# Minibinder variants against a MaoC domain-containing dehydratase

The target is a MaoC domain-containing protein dehydratase.

Target sequence: MRECFEDIEVGDEQSFGSRDVTREEILEFAERYDPQSFHTDEAAASESLFGGLIASGWHTASMTMRMLVENVFEDSAATGAVGVDELRWPNPVRPGDTLSVHTEVEGTEPWNEGLGLVRSRTTTLNQDDEVVLSMVGLSLYERRDAA

Starting binder: GRGIRMSQQDVLDKKASNERKFEKFKRLAKEAREAGDKEAAAKAEQRKENAAVKVKMSENIFKLASKWVASGGKDADFQPPDFAL

All structures and binding outcomes reported here are computed, and none is measured.

## The C-terminal tail and the helical face

Trial 1 changes L to K at position 85 of the starting binder, which serves as the first parent, or best design so far. This terminal leucine rests against target W58 and W89, and its backbone hydrogen-bonds to target Q36. Following the edit, the binder is predicted to bind less tightly, so the parent stays. K85 only grazes the tryptophans, and binder K14 loses its hydrogen bond to target N91. A charged side chain probably suits this aromatic patch poorly.

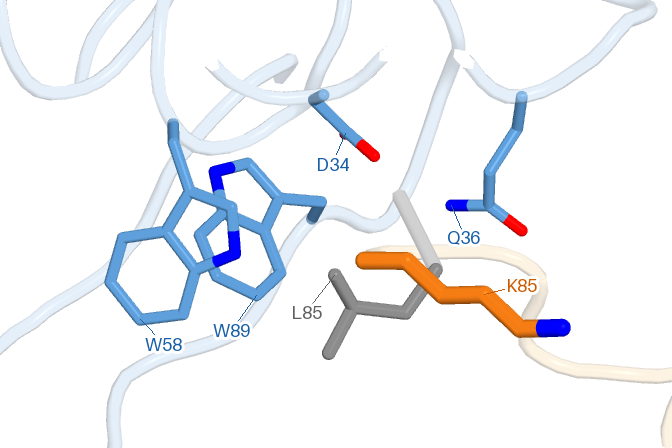
L to K at position 85, with the old side chain gray, the new one orange, and target D34, Q36, W58 and W89 blue. In every panel, a dashed line is a polar contact in that particular model; the discussion ignores those that don't recur across predictions.

Trial 2 changes A to G at position 84, where alanine touches target W89. Per the model, binding moves upward, and this variant becomes the parent. G84 forms a backbone-to-backbone hydrogen bond with target G57, while binder R47 gains a salt bridge to target D128. Removing the methyl group likely gives the tail room or flexibility to approach the target's main chain.

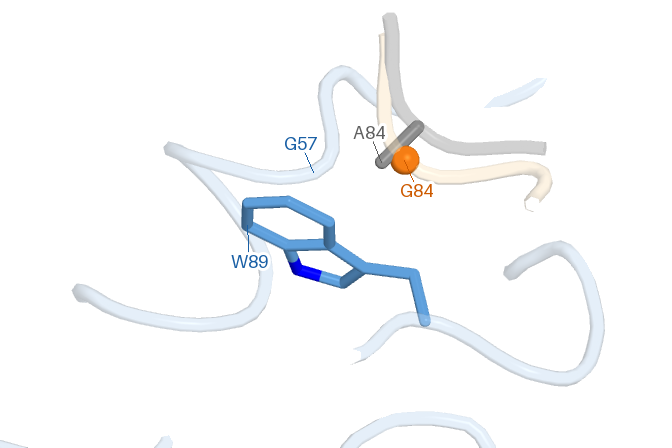
A to G at position 84, beside target G57 and W89.

Trial 3 combines K to R at position 21, N to F at position 60 and P to Y at position 81. In the parent, K21 pairs with target D128, N60 hydrogen-bonds to the backbone of target S48 and L49, and both N60 and P81 lie against that leucine. Given these edits, predicted binding drops sharply, and none is kept.

Binder R21 reaches both target D128 and E130, and the two new rings touch target L49. However, F60 cannot make the asparagine's hydrogen bonds, and binder K56 loses its bonds to target S46. These losses may outweigh the new polar contacts, though no edit is tested alone.

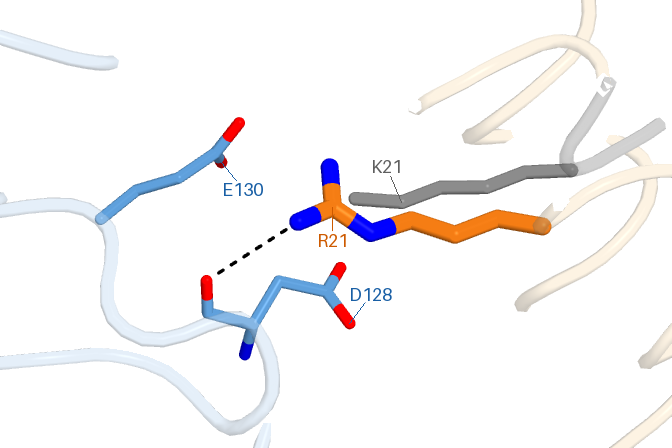
K to R at position 21, beside target D128 and E130.

Trial 4 changes L to V at position 85, where the parent's leucine contacts target W58 and bonds through its backbone to target Q36. This edit should make binding little different, and the parent is retained. V85 sits against target W58 and W89, suggesting that a smaller hydrophobic side chain serves about as well here.

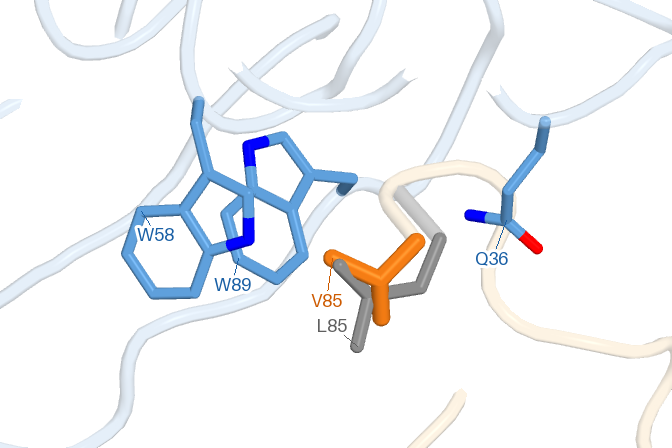
L to V at position 85, with target Q36, W58 and W89.

Trial 5 changes I to H at position 61, a residue in the binder's second helix that only brushes target L49. The predicted direction of binding is steeply downward, and I61 stays. H61 has no stable target contact, binder K56 loses a hydrogen bond to target S46, and binder D82 loses its hold on target W89. The isoleucine's own contact does not explain so large an effect; it may instead support the binder's fold.

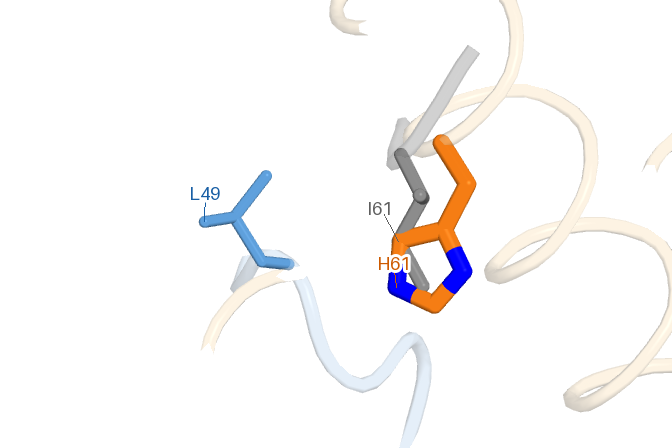
I to H at position 61, near target L49.

## Contacts with the target loops around L49 and P90

Trial 6 pairs I to L at position 4 with F to L at position 83. Binder I4 touches target P90, while F83 nestles among target F50, P90, N91 and P92 and shares a backbone hydrogen bond with target W89. With both edits in place, the modelled binder appears to underperform the parent and is set aside. L4 preserves its contact, but L83 keeps only target F50, and binder D82 releases target W89. Loss of the broad aromatic ring is the likelier cause, although the edits are not separated.

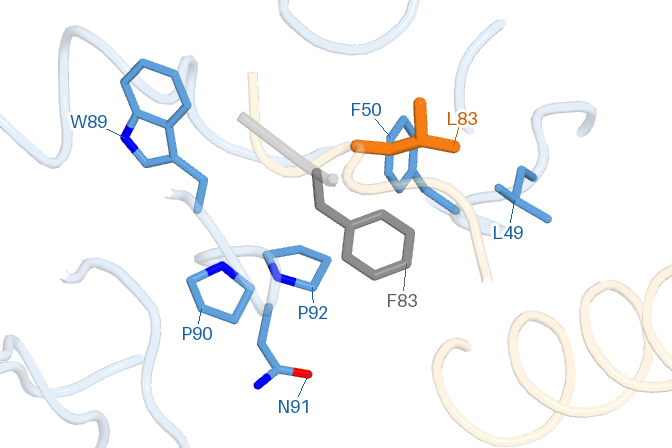
F to L at position 83, among target L49, F50, W89, P90, N91 and P92.

Trial 7 changes K to F at position 56, N to L at position 60 and D to Y at position 82. The original residues hydrogen-bond to the target: K56 to S46, N60 to the S48 and L49 backbone, and D82 to the W89 backbone. Following these edits, the binder is expected to bind far less tightly, and the parent stands. The variant cannot be placed reliably on the target. Exchanging three polar groups for bulky, largely nonpolar ones plausibly removes bonds that orient the binder.

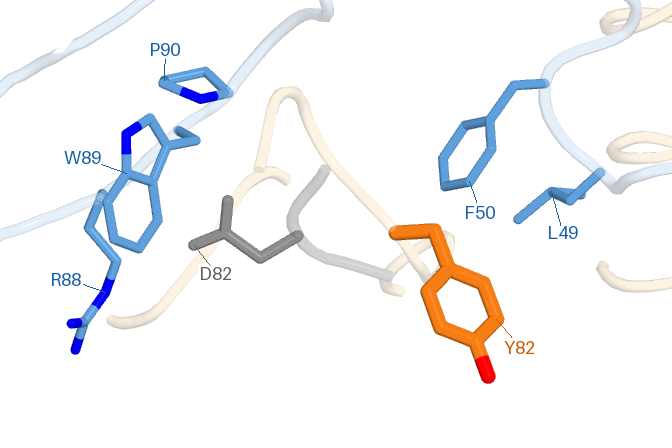
D to Y at position 82, overlaid on the parent's pose, with target L49, F50, R88, W89 and P90.

Trial 8 changes P to W at position 81, where proline leans on target L49. Per the model, binding moves far downward from the parent, so P81 remains. No dependable binding arrangement emerges from which to read new contacts. Proline may hold the tail in shape, or tryptophan may be too large for the site.

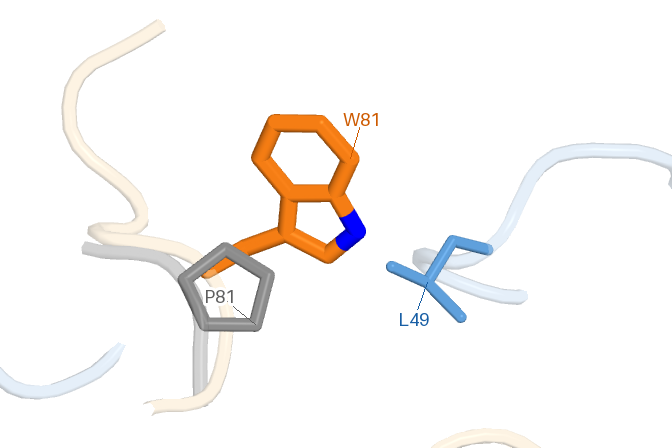
P to W at position 81, next to target L49.

## The helices opposite target R94 and D128, and neighbouring sites

Trial 9 combines R to H at position 47 with K to T at position 56. Binder R47 forms a salt bridge with target D128, and K56 bonds to target S46 while lying along target G51. Given these edits, computed binding drops, and both are discarded. H47 touches target Q127 in place of the salt bridge, and T56 scarcely reaches target G51. Both replacements seem too short to maintain the original polar contacts, but their separate costs are unknown.

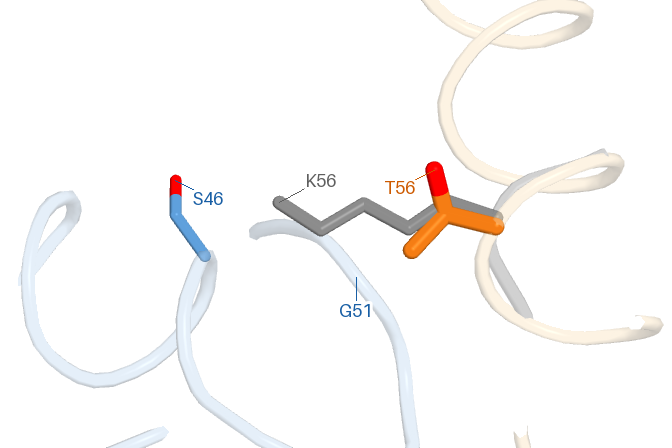
K to T at position 56, with target S46 and G51.

Trial 10 changes S to E at position 17 and K to N at position 54. Binder S17 has no lasting target contact, whereas K54 lies against target R94 and forms salt bridges with target D128 and E130. Adding these edits should make binding tighter in the model, and both pass into the new parent.

N54 hydrogen-bonds to target R94. Binder K21 gains a salt bridge to target E130 and binder R2 a backbone bond to target R88, although binder R47 loses its salt bridge. A neutral amide may suit the neighbouring arginine better than a positive lysine does. E17 sits near the like-charged target E130, so its contacts offer no explanation for the gain, and neither edit can be credited alone.

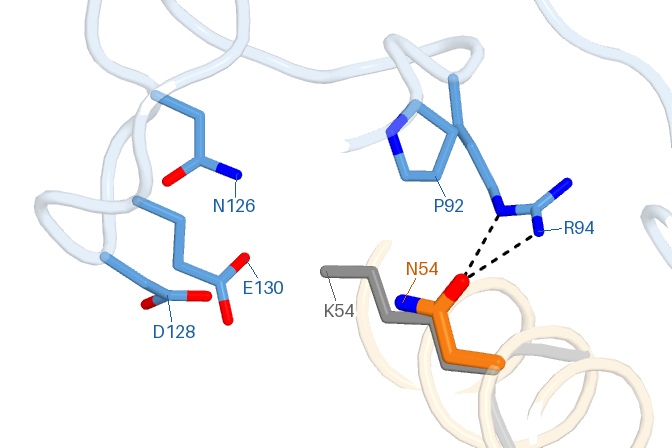
K to N at position 54, with target P92, R94, N126, D128 and E130.

Trial 11 changes N to Y at position 50, S to Y at position 58 and L to V at position 85. In this parent, N50 touches target R94 and bonds to the target P95 backbone, and S58 has no regular partner. L85 contacts target F38 and F50, with a backbone bond to target H39. The predicted direction is upward, and all three edits are carried forward.

Y50 lies across target R94 and P95, Y58 skims target N91, and V85 meets target W89. Binder G84 also gains a backbone bond to target H39. The ring at position 50 may help by covering more surface, since valine alone was neutral in an earlier parent, but the gain belongs to the set.

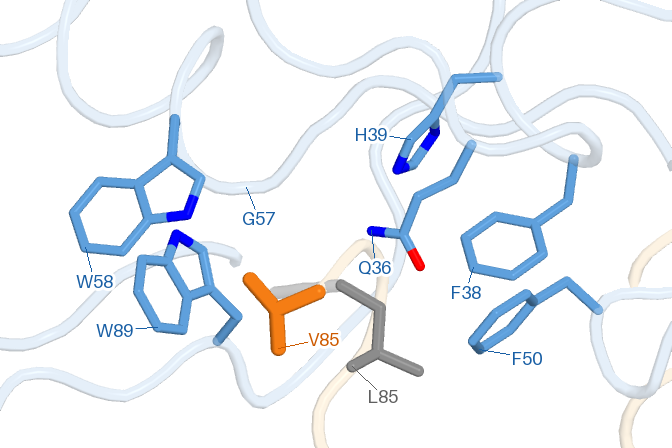
L to V at position 85, with target Q36, F38, H39, F50, G57, W58 and W89.

Trial 12 changes Y to F at position 50, N to W at position 54 and V to I at position 85. The parent's Y50 covers target R94 and P95, N54 bonds to that arginine, and V85 touches target W89. With these edits in place, the binder appears in the model to fall far short of the parent, which is kept. Its placement on the target is too uncertain to assign contacts. Tryptophan is the most drastic substitution and may crowd target R94, though the other edits could contribute.

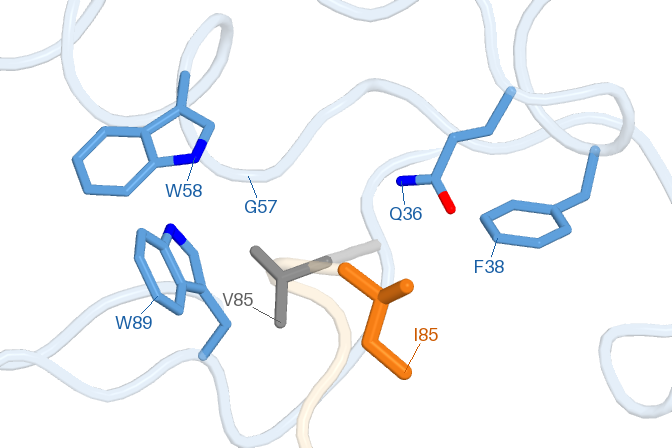
V to I at position 85, with target Q36, F38, G57, W58 and W89.

## The surface along target R88 to P92

Trial 13 changes D to W at position 82. The aspartate forms a salt bridge with target R88, rests on target W89 and hydrogen-bonds to its backbone. Given this edit, predicted binding drops steeply, and D82 is retained. W82 still touches target W89 but makes neither polar interaction. The site appears to favor a small acidic group over added hydrophobic bulk.

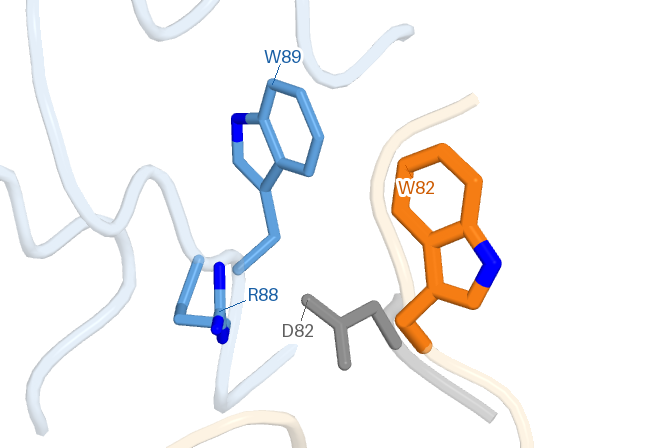
D to W at position 82, beside target R88 and W89.

Trial 14 changes K to F at position 14, K to L at position 56 and F to V at position 83. Binder K14 lightly contacts target N91 and E130, K56 bonds to target S46, and F83 sits between target F50 and the P90 to P92 stretch. These edits should make predicted binding weaker, and they are not adopted.

F14 finds no consistent partner, and L56 merely grazes target G51. V83 keeps much of the phenylalanine's surroundings, losing target P90 and gaining target I54. The missing bonds to target S46 and the missing ring at position 83 are both plausible causes.

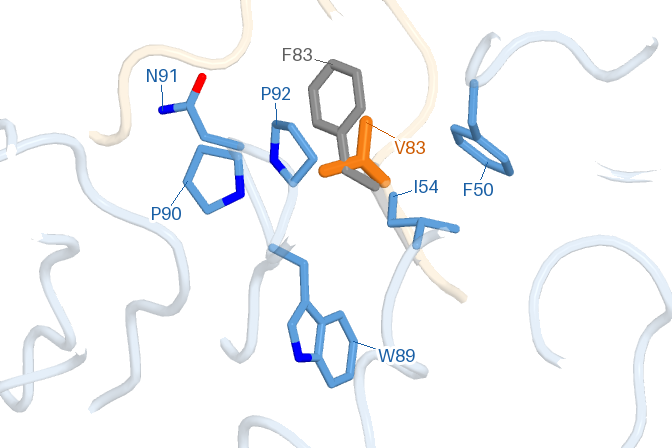
F to V at position 83, among target F50, I54, W89, P90, N91 and P92.

Trial 15 changes M to D at position 57, where methionine fits against target F50 and P92. The computed direction of binding is sharply downward, and the parent is unchanged. The model settles on no trustworthy complex. Aspartate probably fails to fill this nonpolar site and brings a charge that is costly to bury.

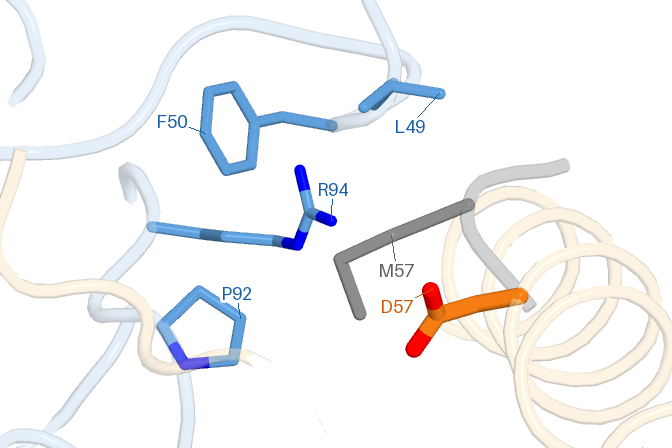
M to D at position 57, with target L49, F50, P92 and R94.

Trial 16 changes G to W at position 3, which makes only glancing contact with target R88. With this edit in place, the modelled binder appears roughly to match the parent, and G3 stays. W3 engages the arginine just as faintly, suggesting that this side chain lies largely outside the interface.

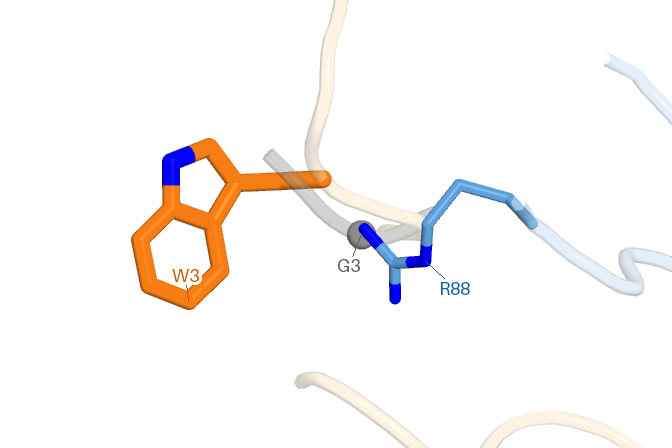
G to W at position 3, near target R88.

Trial 17 changes M to E at position 6, G to A at position 84 and V to F at position 85. Binder M6 makes no persistent target contact, G84 bonds through its backbone to target H39 and G57, and V85 rests on target W89. Following these edits, the binder is predicted to bind much less tightly, and the parent stays.

E6 remains unengaged. A84 keeps the bond to target G57 and touches target W89, while F85 makes backbone bonds to target Q36 and H39 but loses the valine's packing. Binder V53, K56 and D82 also lose contacts. Extra bulk at the tail may shift the binder, consistent with trial 2, but the individual effects are unresolved.

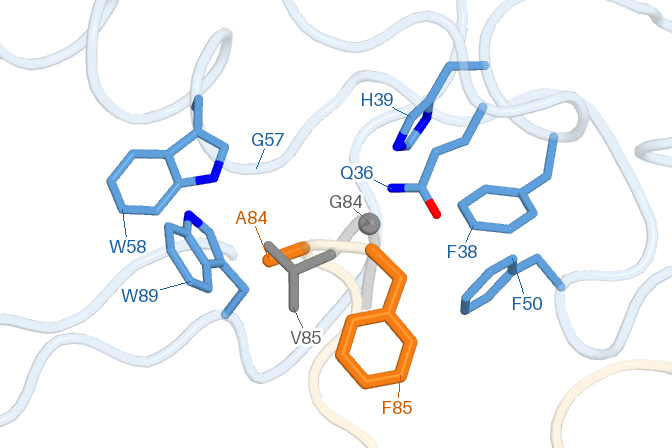
G to A at position 84 and V to F at position 85, with target Q36, F38, H39, F50, G57, W58 and W89.

## The whole interface

The best design overall comes from trial 11 and is predicted to bind far better than the start, with a confidently modelled interface. It differs from the start in carrying E17, Y50, N54, Y58, G84 and V85.

Final binder: GRGIRMSQQDVLDKKAENERKFEKFKRLAKEAREAGDKEAAAKAEQRKEYAAVNVKMYENIFKLASKWVASGGKDADFQPPDFGV

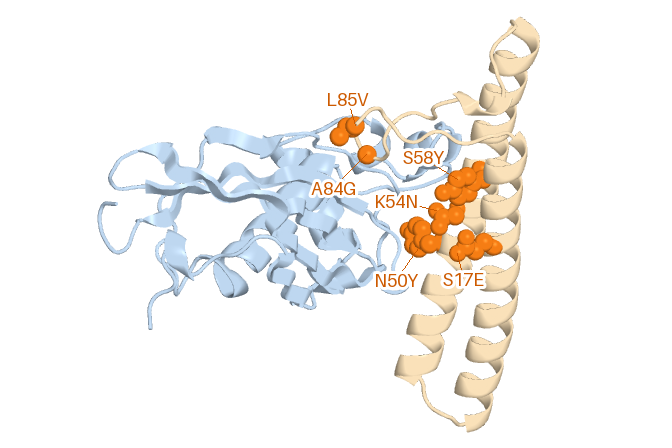
The final complex, with the target pale blue, the binder pale orange and side chains that differ from the start as orange spheres.

The predictions favor a binder that grips this target with its second helix and C-terminal tail. On the helix, they favor hydrophobic M57 against target F50 and P92, supported by I61, with K56 and N60 donating hydrogen bonds to target S46, S48 and L49. Around target R94, they favor aromatic Y50 and neutral, polar N54, although that evidence comes from combined edits. Basic K21 and R47 complement the acidic patch at target D128 and E130.

In the tail, the favored pattern is proline at position 81, an acid at 82 for target R88, an aromatic ring at 83, glycine at 84 for close backbone bonding, and valine or leucine at 85. The predictions argue against aspartate at 57, histidine at 61, lysine at 85 and tryptophan at 81 or 82. They also generally disfavor giving up the hydrogen bonds at 56, 60 and 82 for hydrophobic bulk.